# Nanobody substitutions at a helical site on HPr

The site on the bacterial phosphocarrier protein HPr poses a problem of mixed chemistry. Its helices expose alanine, isoleucine and methionine beside arginine and glutamine, so a binder must cover a nonpolar surface while accommodating charged and polar neighbours.

Target sequence: MEFNLQIQNQAGLHARPAAMFAQKASSFKSNIMIFKEGKSANAKSIISIMGLGVKKGDNLLVKIDGPDAAAAGEALKKLVMDKFGEE

Starting nanobody sequence: EVQLVESGGGLVKPGGSLRLSCAASGFTLSTHDMFWFRQAPGKEREFVSAIDPSGETLYADSVKGRFTISRDNAKNSLYLQMNSLRAEDTAVYYCVTLEITPDRIIDYWGQGTLVTVSS

The two are predicted to dock like this:
């Protein structure tokens, strides 16, 4: 399963938003990888996510493989759409 | 209570070195993702470096090869060795961690230590 996400929150995927993404991703059994401009990250690792340098407006490709991939995808889409609780 | 106390900042000439320390209390440093951030005057906070519980490290491109993050588990302390300092490294440096619970994520920041790189 794969889909694109556009990051809309002001901070991008830094410290707190990265931790929220990783925490949500870690609640699923599936393997979750995110990609930006030829770089990849394990979505369950805060440091890996931060290493992508994701900023507001960036697009990510998300690839999910595992038994709960559909649920994981919906949860991650919702988290990004809610801007990680930021305004 | 989680506390992070930075020290080791000061005035140094370009090309010089400083070692920053962060003493942690209220939690076990080695089981948490630990970060250094910095904020230059008039700029937003900027990621500098991180280390995770497994010992994996990450550096901002602007500091890679010049800065080294490390920790001492016996002293519950985090370090940043800063070499080949440049004027653009002038900033307040913060030690940061996150507490992750099922309900929320809380970020803890130290008070910061000032590093000034000037001729």
């Amino acid at each position: 399963m794969e889909f694109n996400l556009q990051i809309q929150n002001q901070a991008g995927l830094h410290a707190r938003p990265a931790a929220m993404f990783a925490q949500k991703a870690s609640s699923f059994k599936s393997n979750i990888m995110i990609f930006k401009e030829g770089k990849s990250a394990n979505a369950k690792s805060i440091i890996s996510i931060m290493g992508l340098g994701v900023k507001k407006g960036d697009n990510l490709l998300v690839k999910i493989d595992g038994p709960d991939a559909a649920a994981a995808g919906e949860a991650l889409k919702k988290l990004v759409m809610d801007k990680f609780g930021e305004e | 209570e989680v506390q992070l106390v930075e020290s080791g900042g000061g005035l140094v000439k370009p090309g010089g070195s400083l070692r920053l320390s962060c003493a942690a209390s209220g939690f076990t440093l080695s089981t948490h993702d630990m970060f250094w951030f910095r904020q230059a005057p008039g700029k937003e906070r900027e990621f500098v470096s991180a280390i995770d519980p497994s010992g994996e490290t990450l550096y901002a491109d602007s500091v890679k090869g010049r800065f080294t993050i490390s920790r001492d588990n016996a002293k519950n302390s985090l370090y940043l060795q800063m070499n080949s300092l440049r004027a653009e490294d002038t900033a307040v440096y913060y030690c940061v961690t996150l507490e992750i619970t099922p309900d929320r994520i809380i970020d803890y920041w130290g008070q910061g230590t000032l590093v000034t790189v000037s001729s």

All structures here are predicted, and each effect is computed from the modelled interface rather than measured. Numbering is sequential along each chain and follows no antibody scheme.

Initially, binder F35, F47 and L58 surround target M50, while binder F37 meets target A15 and binder D52 meets target I47. The nanobody's CDR3 loop covers target R16, A19, M20 and Q23, with a salt bridge from binder D107 to R16.

## A50->V / I106->A

Predicted binding is essentially unchanged by A50->V / I106->A. In CDR2, valine rests against target I47, which alanine only grazes, while CDR3 position 106 stays marginal to target R16. The starting design is retained.

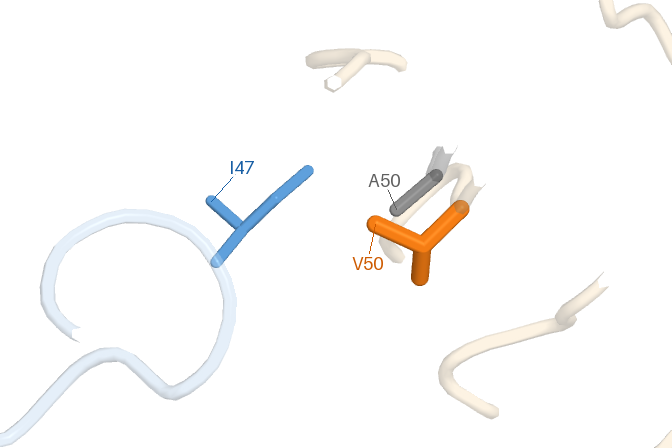
A50->V beside target I47, with the old side chain gray, the new one orange and target residues blue. Here and below, any dashes link polar atoms that lie close in one sampled model; the text follows the consensus of the predictions, so the two can differ.

## I105->R

The I105->R variant is predicted to bind worse. In CDR3, isoleucine lies across target A19, M20 and Q23 and makes a backbone hydrogen bond to R16. The variant has no reliable placement, but a positive charge plausibly suits neither this largely nonpolar patch nor the nearby target arginine.

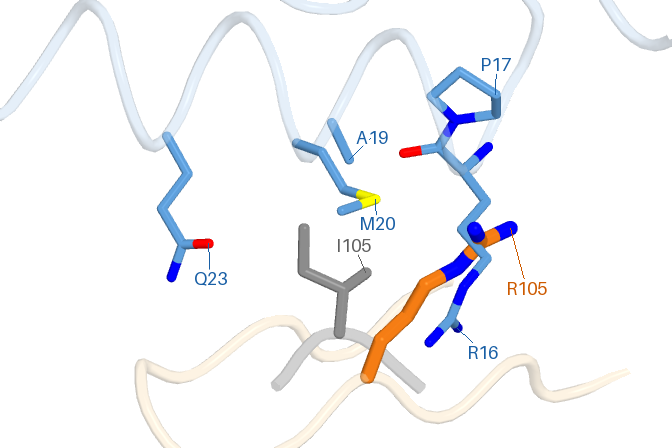
I105->R laid onto the earlier design's pose, with target R16, P17, A19, M20 and Q23.

## D33->F

D33->F improves predicted binding and gives the best design so far. This CDR1 aspartate hardly reaches target I46, whereas phenylalanine covers both I46 and I47, probably a better match for two hydrocarbon side chains. Binder L98 and I105 also gain packing against target R16, while binder I100 leaves target Q23.

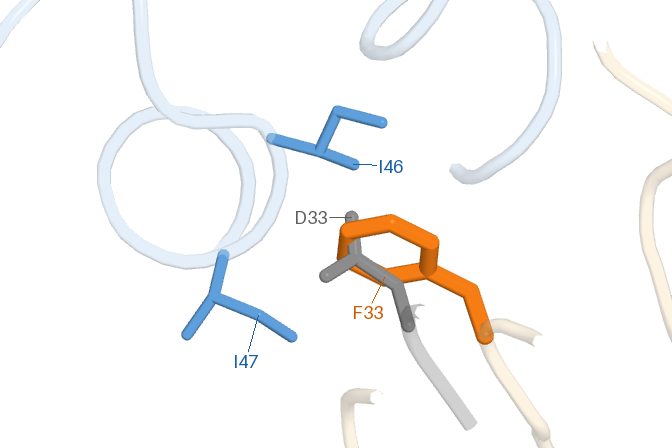
D33->F with target I46 and I47.

## A50->F

A50->F is predicted to be damaging. The binder's alanine sits at the edge of target I47, and the phenylalanine variant cannot be placed with confidence. Since valine is tolerated in the earlier pair, the space may admit a small branch but not a ring.

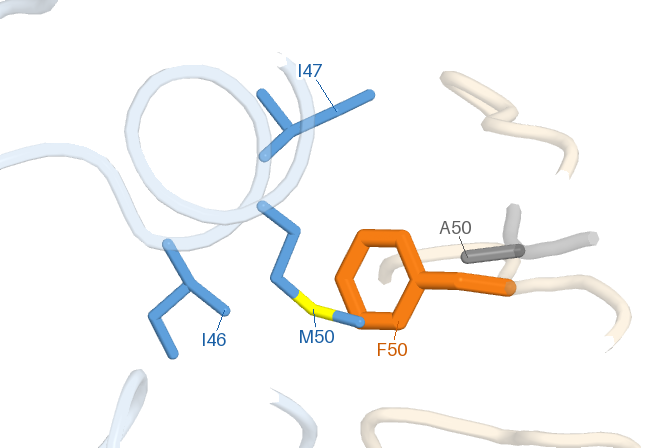
A50->F with target I46, I47 and M50.

## E56->M / L98->M

The predicted effect of E56->M / L98->M is negative. Beforehand, E56 in CDR2 leans on target I47, and L98 in CDR3 on target A15 and R16. The new arrangement is uncertain, and the loss cannot be assigned to either methionine.

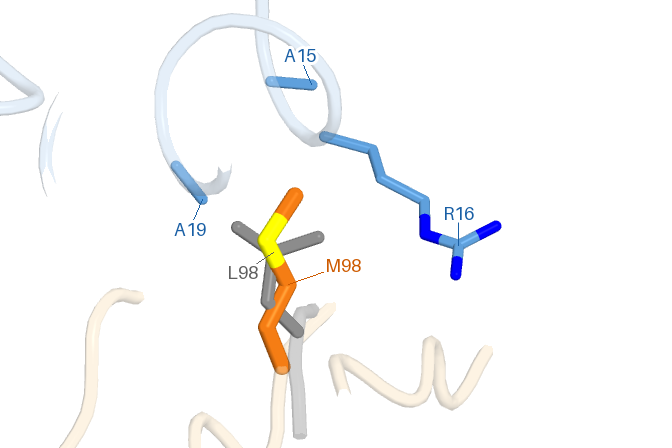
L98->M with target A15, R16 and A19.

## D52->G / D103->R

D52->G / D103->R is expected to give a stronger binder, and both substitutions are carried forward. Glycine in CDR2 gives up the aspartate's contact with target I47, while CDR3 position 103 has no lasting contact before or after. Removing a carboxylate from a nonpolar surface may help, but the two contributions are not separated.

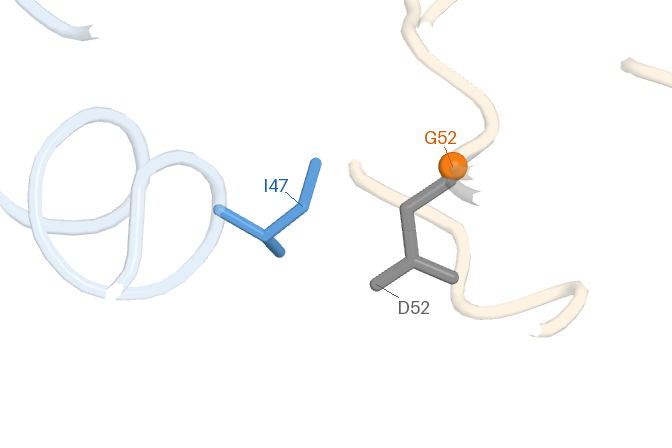
D52->G with target I47.

## D107->N

Predicted binding is reduced by D107->N. In the best design so far, this CDR3 aspartate now only skims target R16. Asparagine packs against R16, and binder I105 gains a backbone hydrogen bond to it, so the contacts do not explain the loss.

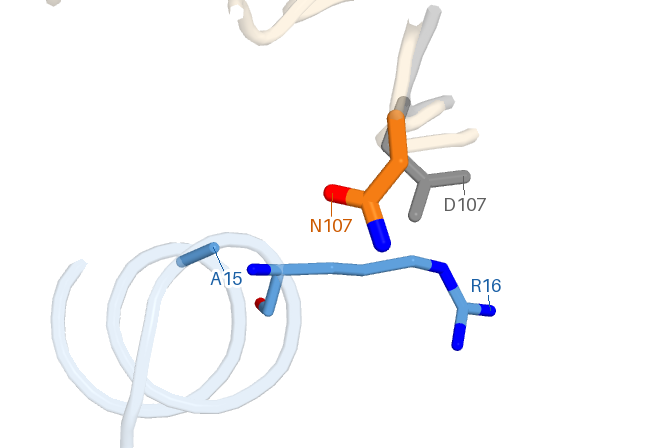
D107->N with target A15 and R16.

## F35->V / L58->W

The F35->V / L58->W variant is predicted to bind far worse. F35 in CDR1 covers target A15 and M50, and L58 in CDR2 covers target M50 and G51. No dependable structure emerges for the variant, although shrinking one neighbour of M50 while enlarging another could disrupt the fit around it.

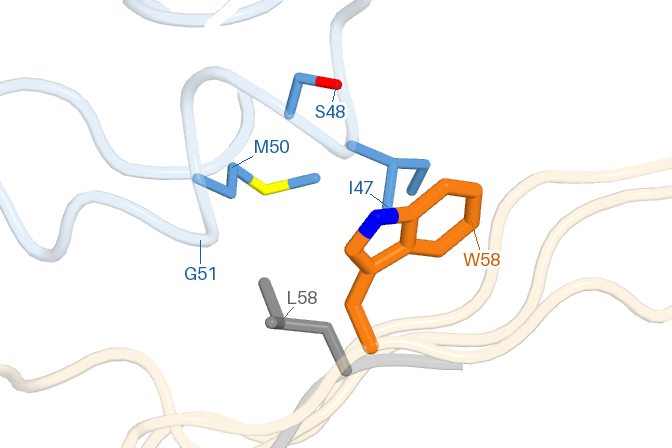
L58->W with target I47, S48, M50 and G51.

## I105->V

I105->V is predicted to be tolerated, without a gain, and is not kept. The shorter side chain loses target Q23 but still reaches R16, A19 and M20, suggesting that a branched nonpolar group on those three residues is sufficient.

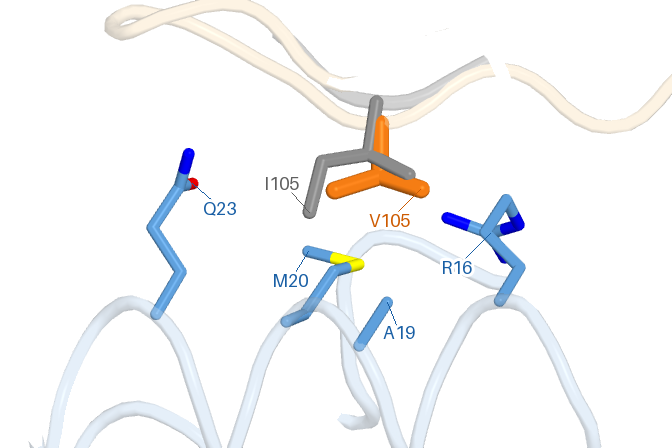
I105->V with target R16, A19, M20 and Q23.

## F33->L / F35->P

A weaker binder is expected from F33->L / F35->P. Leucine keeps target I46 and I47 and adds M50, while proline keeps M50 but loses A15. Although some contacts form elsewhere, binder F37 also loses target A15 and binder L58 loses target M50. Missing aromatic bulk or proline's backbone constraint could be responsible.

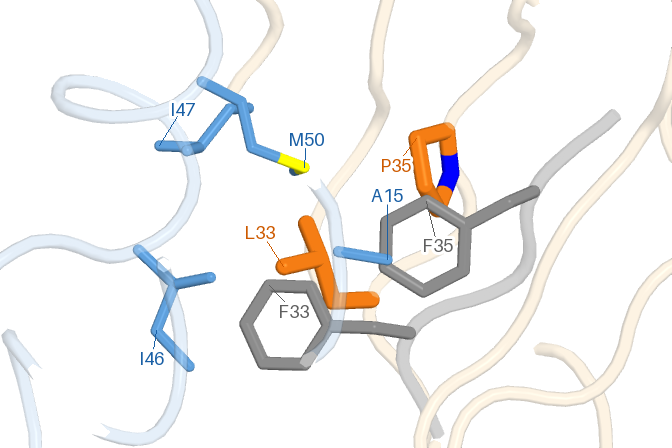
F33->L / F35->P with target A15, I46, I47 and M50.

## D107->Q

D107->Q leaves predicted binding about the same, so aspartate stays. Glutamine turns a marginal contact with target R16 into packing and a hydrogen bond to its backbone, and binder I105 gains a backbone hydrogen bond to R16. Because glutamine is also neutral, charge loss alone is unlikely to explain the asparagine result.

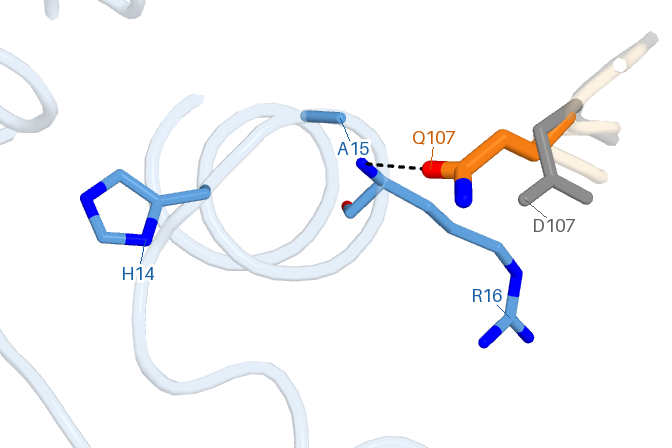
D107->Q with target H14, A15 and R16.

## T31->D

The predicted effect of T31->D is neutral, and it is not adopted. Neither residue at this CDR1 position engages the target consistently, which probably explains why the added charge matters little.

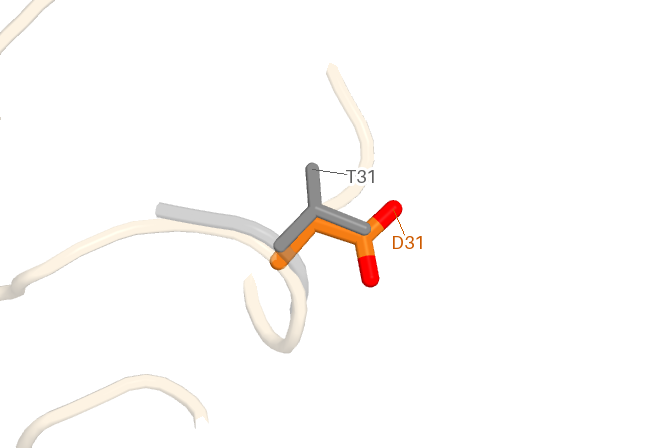
T31->D, with no target residue close enough to be drawn.

## F35->Q

With F35->Q, the nanobody is predicted to bind worse. Phenylalanine lies against target A15 and M50, whereas glutamine only brushes them. A flexible, polar amide appears to be a poor replacement for a broad nonpolar ring here.

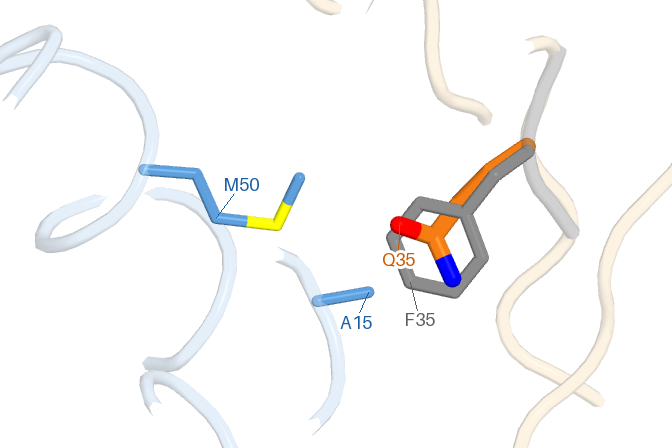
F35->Q with target A15 and M50.

## L98->Y

L98->Y is predicted to be highly damaging. The binder's leucine fits against target A15 and R16, and the tyrosine variant has no well-defined binding position. The larger, rigid ring may crowd the target helix.

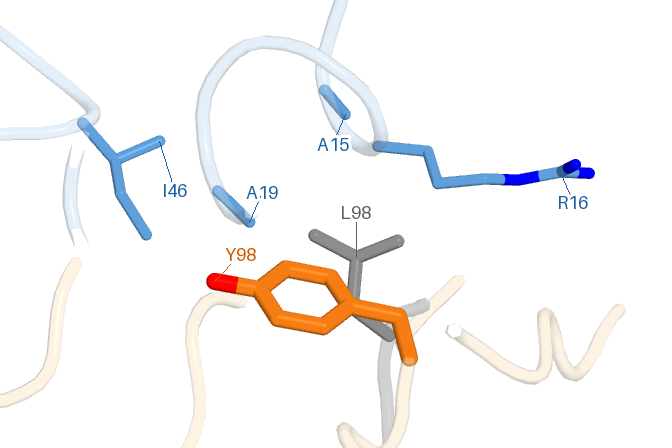
L98->Y with target A15, R16, A19 and I46.

## F35->V

On its own, F35->V reduces predicted binding. Valine retains target M50 but no longer reaches A15, and binder L58 loses its M50 contact. Nonpolar character without the ring's reach thus seems insufficient. The loss is smaller than with F35->V / L58->W, suggesting that tryptophan adds its own penalty in that pair.

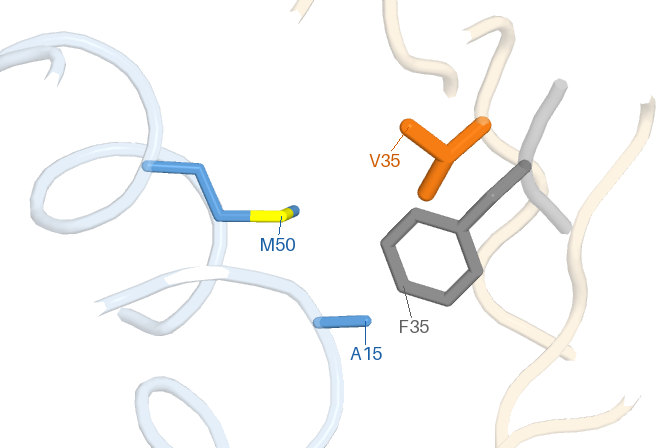
F35->V with target A15 and M50.

## L58->Q / L98->V

The L58->Q / L98->V variant is expected to be a much weaker binder. It alters two contact regions at once: binder L58 on target M50 and G51, and binder L98 on target A15 and R16. The resulting complex is too uncertain to interpret, and either substitution or both could be responsible.

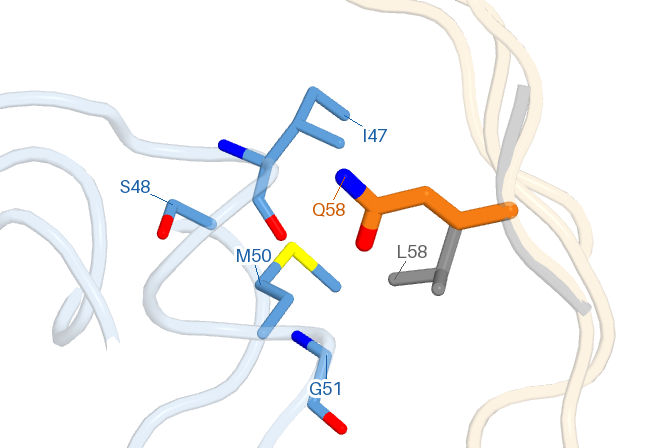
L58->Q laid onto the earlier design's pose, with target I47, S48, M50 and G51.

## L58->S

Predicted binding is greatly improved by L58->S, which is kept. Where leucine rests on target M50 and G51, serine hydrogen bonds to the backbone of I47 and G51 and packs against I47. Target G51 has no side chain, which probably lets a small hydroxyl-bearing residue approach the backbone. Binder F35 also gains target I46, while binder I105 loses target Q23.

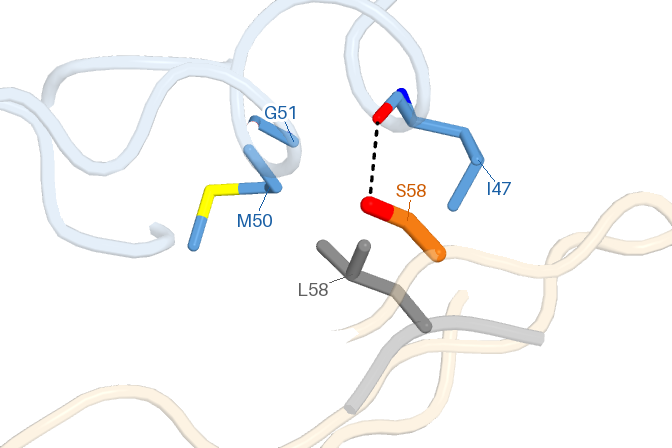
L58->S with target I47, M50 and G51.

## The best design overall

The best design carries D33->F / D52->G / L58->S / D103->R and is predicted to bind far better than the starting nanobody.

Final sequence: EVQLVESGGGLVKPGGSLRLSCAASGFTLSTHFMFWFRQAPGKEREFVSAIGPSGETSYADSVKGRFTISRDNAKNSLYLQMNSLRAEDTAVYYCVTLEITPRRIIDYWGQGTLVTVSS

Its interface is modelled with confidence. Around the substituted positions, binder F37 meets target H14 and A15, binder F47 meets target M50, and binder E56 meets target I47. Binder D61 forms a salt bridge with target K39, and binder T101 makes a backbone hydrogen bond to target Q23.

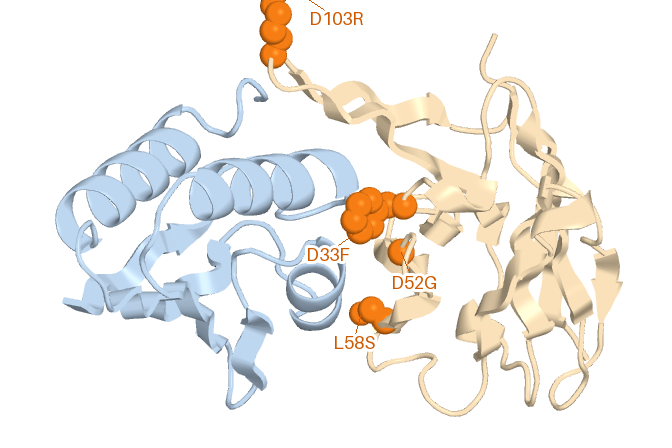
The final complex, with the target pale blue, the binder pale orange and side chains that differ from the start as orange spheres.

## What this target wants from a binder

The predictions favor aromatic cover for target A15, I46, I47 and M50, supplied by phenylalanines at binder positions 33 and 35 alongside framework F37 and F47. At binder position 58 they favor serine, a small residue able to hydrogen bond to the target backbone. Along target A15 to M20, they favor aliphatic binder residues: leucine at 98, and isoleucine or valine at 105. Binder G52 and R103 are supported only as a pair, and position 107 accepts aspartate or glutamine better than asparagine.

The predictions disfavor aspartate at binder position 33, arginine at 105, smaller or polar residues at 35, and aromatic rings at 50, 98 and probably 58. Added contacts alone do not ensure better predicted binding, which appears to depend on matching each side chain's size and polarity to the surface it faces.